The target is methylated-DNA--protein-cysteine methyltransferase.

Target sequence: MIPTLFYTTTSSPLGGITLVASEKGLAGLYLEGQKHWPKDAHLWLRQDDTTRFDPALHALAKYFMGKRLDFDLPLDLVTGTAFQQQVWQALQEIPAGQTWTYGQLAERLGTPAAVRAIGAAVGRNPLSIIIPCHRVIGSSGSLTGYAGGLERKQWLLEHEGVTLPMS

Starting nanobody, numbered sequentially along the chain: QVQLVESGGGLVQAGGSLRLSCAASGFTVSSKAMHWYRQAPGKEREWVAAILSLGGSTHYADSVKGRFTISRDNAKNTVYLQMNSLKPEDTAVYYCNVGLRRSDGTTRHYWGQGTQVTVSS

Co-folded model of the target and the binder:
Amino acid sequence: MIPTLFYTTTSSPLGGITLVASEKGLAGLYLEGQKHWPKDAHLWLRQDDTTRFDPALHALAKYFMGKRLDFDLPLDLVTGTAFQQQVWQALQEIPAGQTWTYGQLAERLGTPAAVRAIGAAVGRNPLSIIIPCHRVIGSSGSLTGYAGGLERKQWLLEHEGVTLPMS
Amino acid sequence: QVQLVESGGGLVQAGGSLRLSCAASGFTVSSKAMHWYRQAPGKEREWVAAILSLGGSTHYADSVKGRFTISRDNAKNTVYLQMNSLKPEDTAVYYCNVGLRRSDGTTRHYWGQGTQVTVSS
């Protein structure tokens, strides 16, 4: 079942952002040019002059000003598999200014043998920034990957006060 | 204690240039992302530019791309914003900003007092 989805766009320090919502909550946040853009995006209905996106837009503004670095918004994750939803929910437990390794995330999920599958689910996060997949790094401290690109991942982590290794 | 002090603002005609400075103390500017923000009268503070610690990559709001340049001088522990081709829409108080992790594990963003930039038509 594919719910009716609405979208709007806004600018940000990371470039253009597309916000997507259903009647139940925020369903997507996509960074301009990122990987894994949904195939059905052409079906989304644009809504720029409604109150639907106001809570998300206000939360993003506060995030980028550094006033609040975590989110508390109603989310609609129904487009993900049950496994993906479990991964995405666990990501929300990582506080701003902290990072987990993929192994730590797997351990939190009770599936330490499934690190590759967890990494794949992390990469398919439908809500960049709000679900903080950028806070998951390799065991050596490497950034490894990010659907929006490693420069954006670095931006987010440093904005959140994470100290990254010297170049 | 962390402190950020902006300077270099002033009155300039449209098309002119200014260079803002942000002198930092209590931390090393090269180890953190440093940001410039601005706030026009009656508007919310908006992000303008960033320089990241790793690799020194720079990022800009669309409204200032190609006109503004962020840089830093590690020896002086200072960040700069070179503003060229100024427009009346650039009129604002400009703030320097850094996010630092505190001992309790939370992150706090610190701000300077700001420096006024006024661009006349």

All structures and binding outcomes described here are computed predictions, not measurements.

## Variant 1: p.Ala33Lys

All told, the p.Ala33Lys variant, altered in CDR1, is predicted to bind far more weakly than the starting design, which remains the incumbent. The binder's Ala33 rests against target Glu158 and hydrogen-bonds to it through the backbone. Lysine yields no reliable pose, suggesting that its length outweighs any attraction to the glutamate.

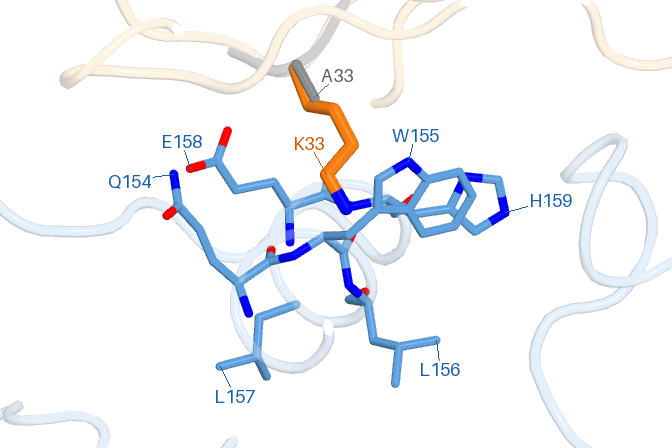
Replacement p.Ala33Lys overlaid on the earlier pose, with the old side chain gray, the new one orange, and target residues Gln154 to His159 blue. The close-ups each come from a single predicted structure, whose polar contacts are dashed; the description keeps to bonds found in a majority of the models.

## Variant 2: p.His109Phe

Under p.His109Phe, in CDR3, predicted binding is worse. The incumbent's histidine lies against target Gly66 and His159 and hydrogen-bonds to the latter's backbone. Phenylalanine has no ring nitrogen to make that bond, which may be why this variant cannot be placed with confidence.

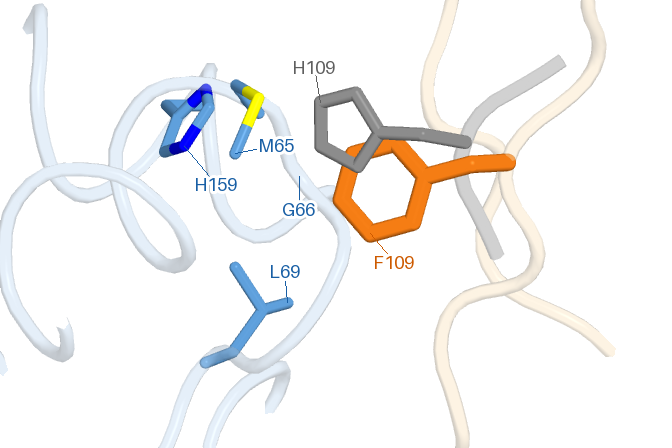
Replacement p.His109Phe beside target Met65, Gly66, Leu69 and His159.

## Variant 3: p.Leu52Tyr

For p.Leu52Tyr, in CDR2, the predicted outcome is a large loss of affinity. The binder's Leu52 fits against Gln154 and Trp155 on a target helix. No dependable complex emerges with tyrosine, whose longer, rigid side chain plausibly fits this surface poorly.

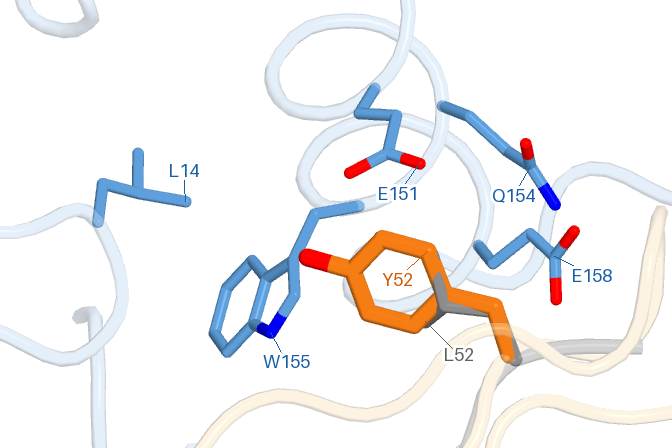
Replacement p.Leu52Tyr overlaid on the earlier pose, near target Gln154, Trp155 and Glu158.

## Variant 4: p.Gly99Ala

If p.Gly99Ala is applied to CDR3, binding is expected to go up, and this variant becomes the incumbent. Glycine only grazes target Glu158, His159 and Gly161, whereas alanine settles against His159. Its methyl group probably fills a small gap and may stiffen the loop. The gain comes even though the binder's Leu54 loses its packing against target Gln154 and its backbone hydrogen bond to Glu158.

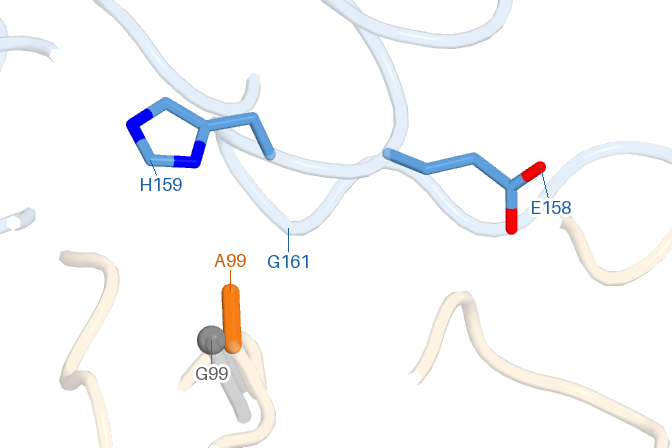
Replacement p.Gly99Ala beside target Glu158, His159 and Gly161.

## Variant 5: p.His109Phe with Ala99

Built on the new incumbent, the p.His109Phe variant is predicted to bind far more weakly. Phenylalanine keeps contact with target Gly66 and His159 and reaches Leu69, but forfeits the hydrogen bond to the His159 backbone. Elsewhere, the binder's Ala99 loses its packing against His159, while its Ser57 gains a hydrogen bond to target Glu151. The new contacts apparently cannot offset the losses around His159.

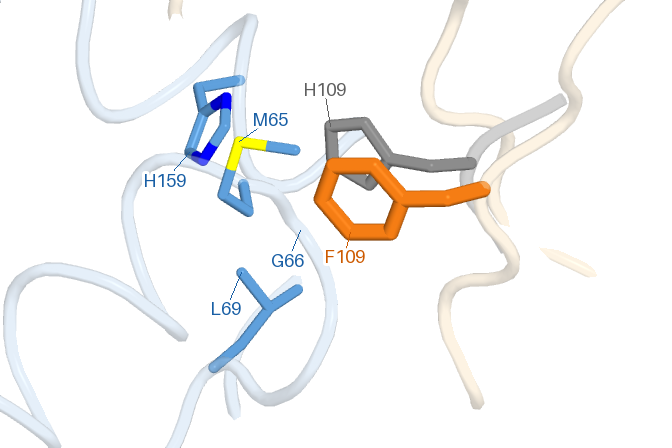
Replacement p.His109Phe among target Met65, Gly66, Leu69 and His159.

## Variant 6: p.Leu54Thr

Under p.Leu54Thr, in CDR2, modelled binding is far worse. The incumbent's Leu54 leans on target Met166, and its backbone hydrogen-bonds to Gln154. Threonine leaves the pose unresolved. It is both shorter and more polar than leucine, and this variant alone cannot separate those effects.

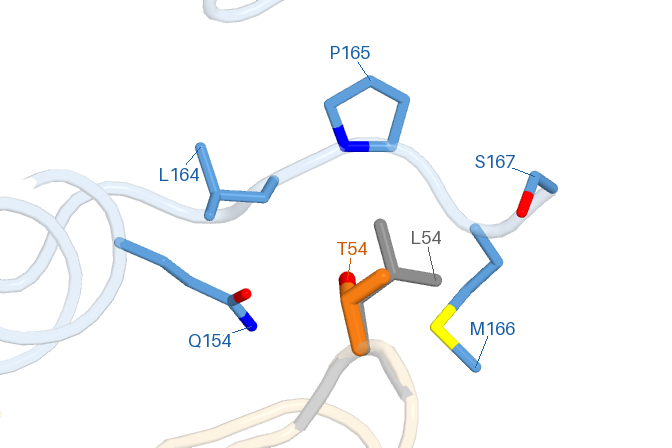
Replacement p.Leu54Thr overlaid on the earlier pose, near target Gln154, Leu164 and Met166.

## Variant 7: p.Ser53His

For p.Ser53His, in CDR2, the prediction is a loss of affinity. Serine hydrogen-bonds to target Glu158 through both backbone and hydroxyl. Histidine instead touches and hydrogen-bonds to Gln154, and the nanobody shifts. Its His35 now meets target Pro13 and its Trp47 reaches Ser11 and Ser12, but its Lys32 and Ala33 let go of Thr163 and Glu158, respectively. The ring seems too large for the space beside Glu158.

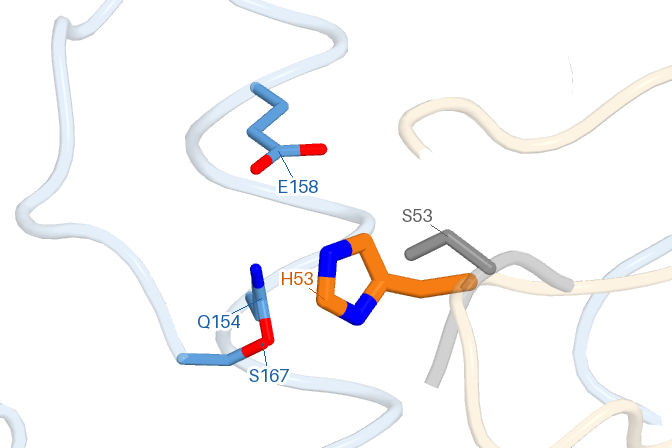
Replacement p.Ser53His near target Gln154, Glu158 and Ser167, with the old binder overlaid on the new pose.

## Variant 8: p.Ala99Ser

If p.Ala99Ser is introduced into CDR3, predicted binding falls sharply. Alanine offers target His159 a nonpolar methyl group, whereas serine gives no trustworthy pose. A likely cost is burying a hydroxyl without a suitable hydrogen-bond partner.

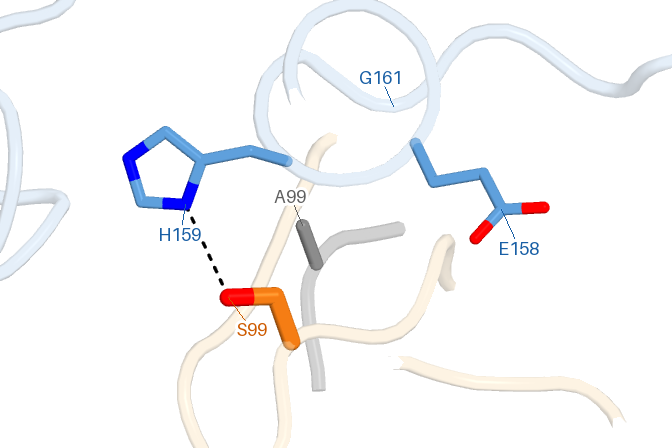
Replacement p.Ala99Ser beside target Glu158, His159 and Gly161.

## Variant 9: p.Ala99Val

Overall, the p.Ala99Val variant is computed to bind far more weakly. Valine still contacts target His159, but the nanobody moves, bringing its Trp47 against target Ser11 and Ser12 and its Ala50 against Pro13. As with p.Ser53His, CDR1 loses its hold on target Glu158 and Thr163. The branched side chain appears to lever the binder out of position.

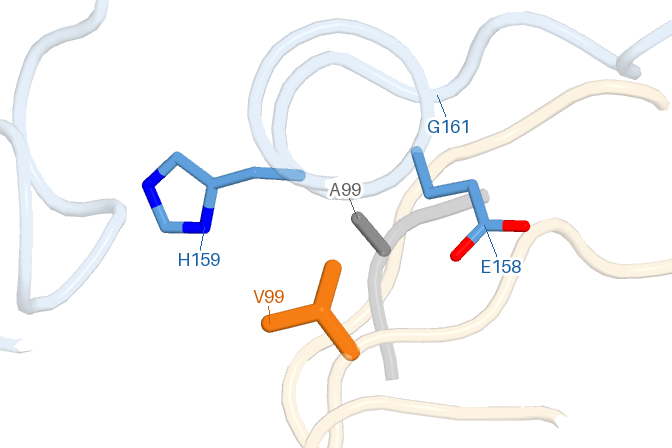
Replacement p.Ala99Val beside target Glu158, His159 and Gly161.

## Variant 10: p.Lys32Gln

Under p.Lys32Gln, in CDR1, predicted binding is far better. Lysine hydrogen-bonds to target Thr163. Glutamine preserves that interaction and adds hydrogen bonds to the backbone of Glu158 and Val162. Its amide can both donate and accept, which probably suits the backbone groups exposed where the target's helix gives way to a loop. The incumbent now carries p.Lys32Gln/p.Gly99Ala.

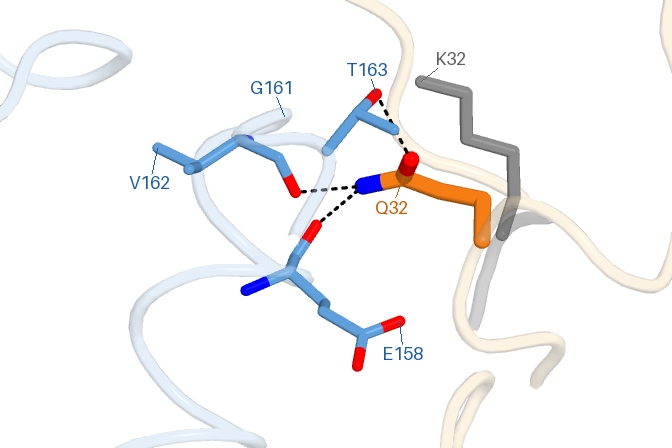
Replacement p.Lys32Gln among target Glu158, Gly161, Val162 and Thr163.

## Variant 11: p.His109Phe with Gln32 and Ala99

For p.His109Phe on this incumbent, the predicted outcome is a loss of affinity. Phenylalanine again gains target Leu69 at the expense of the hydrogen bond to the His159 backbone, and the binder's Ala99 again loses its contact with His159. The consistent direction across backgrounds suggests that histidine's polar ring is worth more here than extra nonpolar surface.

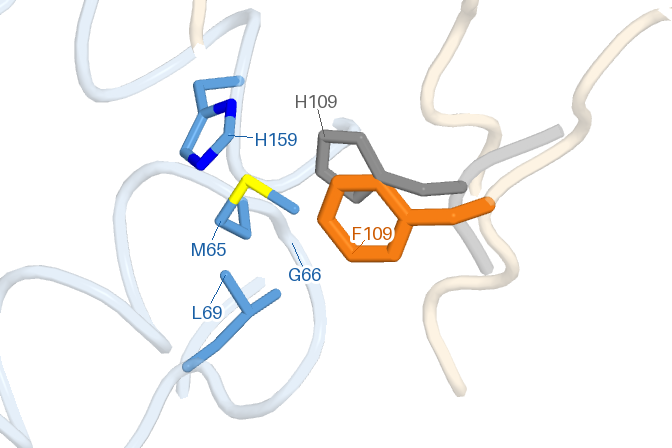
Replacement p.His109Phe near target Met65, Gly66, Leu69 and His159.

## Variant 12: p.Ala99Val with Gln32

If p.Ala99Val is applied to the same incumbent, binding is expected to drop steeply. Alanine sits against target His159, but valine now produces no credible pose. The hydrogen bonds added by the binder's Gln32 seem unable to compensate for crowding at position 99.

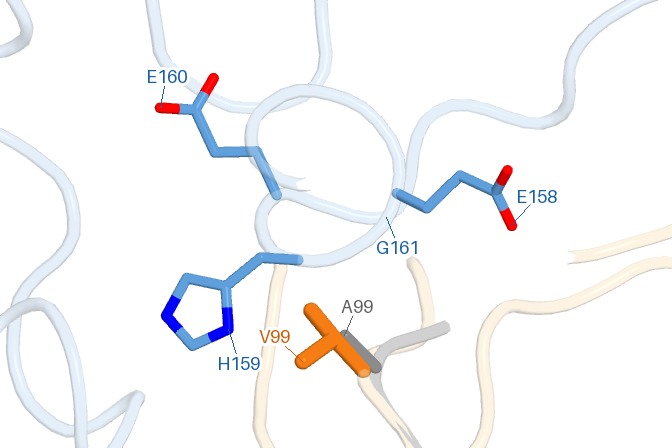
Replacement p.Ala99Val overlaid on the earlier pose, beside target Glu158 to Gly161.

## Variant 13: p.Leu54Val

On balance, the p.Leu54Val variant is predicted to bind about as well as the incumbent, so leucine stays. Both residues contact target Leu164 and Met166 and hydrogen-bond to Gln154 through the backbone. Since valine resembles threonine in shape, polarity is the likelier explanation for the p.Leu54Thr result, although that variant lacks Gln32 and the comparison is imperfect.

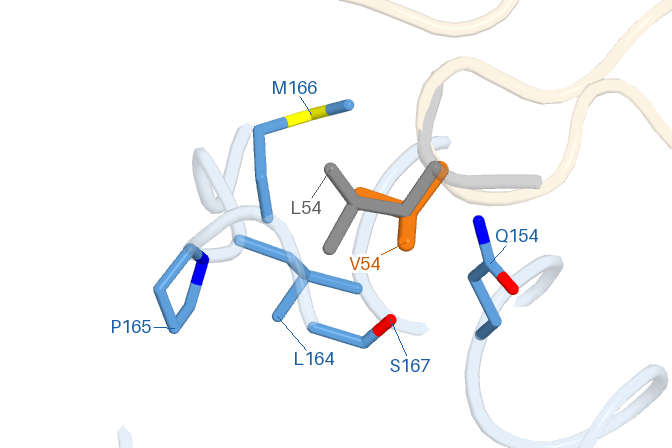
Replacement p.Leu54Val beside target Gln154, Leu164 and Met166.

## Variant 14: p.Ser53Arg

Under p.Ser53Arg, computed binding is far worse. Arginine could in principle replace serine's hydrogen bonds to target Glu158 with a salt bridge, yet no convincing complex forms. Together with the histidine result, this suggests that small size matters more here than complementary charge.

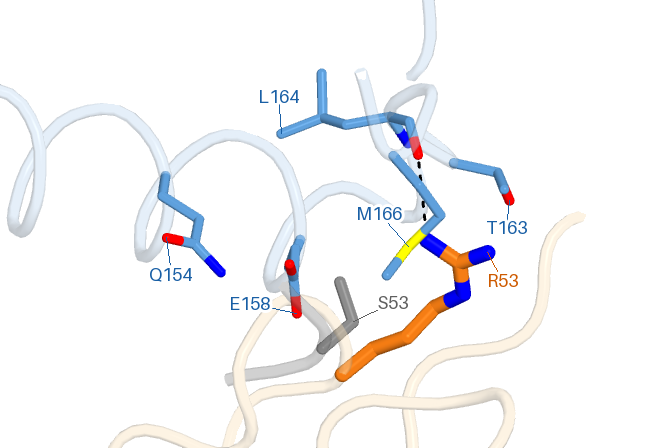
Replacement p.Ser53Arg among target Gln154, Glu158, Thr163, Leu164 and Met166.

## Variant 15: p.Ser57Ala

For p.Ser57Ala, in CDR2, the prediction is essentially no change in affinity, and serine is retained. Either residue merely brushes target Glu151, so the hydroxyl probably contributes little in this pose.

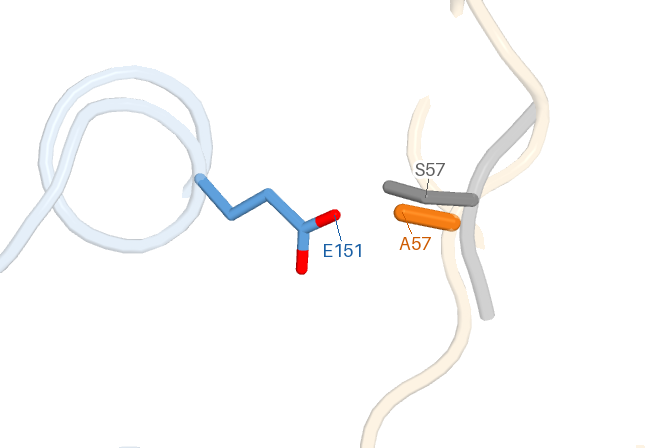
Replacement p.Ser57Ala beside target Glu151.

## Variant 16: p.Leu52His

If p.Leu52His is applied, predicted binding declines greatly. Leucine nestles against target Gln154 and Trp155, whereas histidine, like tyrosine, leaves the binder's placement uncertain. Both results point to a preference for an aliphatic side chain over a flat ring bearing polar atoms.

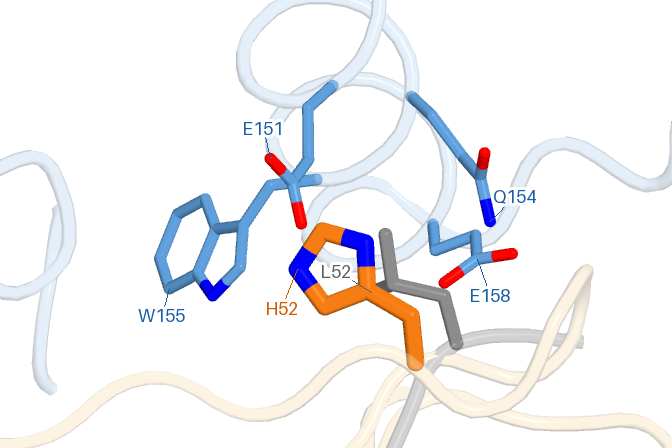
Replacement p.Leu52His among target Glu151, Gln154, Trp155 and Glu158.

## What the predictions favor

The best design carries p.Lys32Gln/p.Gly99Ala. Its interface is modelled with confidence, and it is predicted to bind far better than the starting nanobody.

Final sequence: QVQLVESGGGLVQAGGSLRLSCAASGFTVSSQAMHWYRQAPGKEREWVAAILSLGGSTHYADSVKGRFTISRDNAKNTVYLQMNSLKPEDTAVYYCNVALRRSDGTTRHYWGQGTQVTVSS

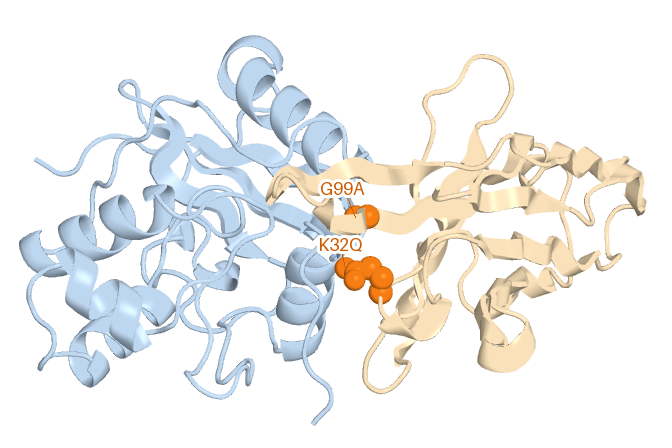
The whole final complex, with the target pale blue, the binder pale orange, and the Gln32 and Ala99 side chains as orange spheres.

The predictions favor a binder that fits closely along the target's helix from Gln154 to Glu160 and the loop that follows. Around target Glu158, they favor an amide at binder position 32, a small alanine at 33 and a compact, hydrogen-bonding serine at 53. Target His159 is best served by a methyl group at binder position 99 and a histidine at 109 that bonds to its backbone. Leucine suits binder position 52, either leucine or valine suits 54, and 57 accepts serine or alanine.

The binder's Tyr37, Arg45 and Trp111 surround target Met65, and its His35, Trp47 and His59 meet Trp155, although no variant tests these positions. The changes to avoid, according to the predictions, are added bulk at 33, 53 or 99, a hydroxyl at 54 or 99, polar rings at 52, and phenylalanine at 109.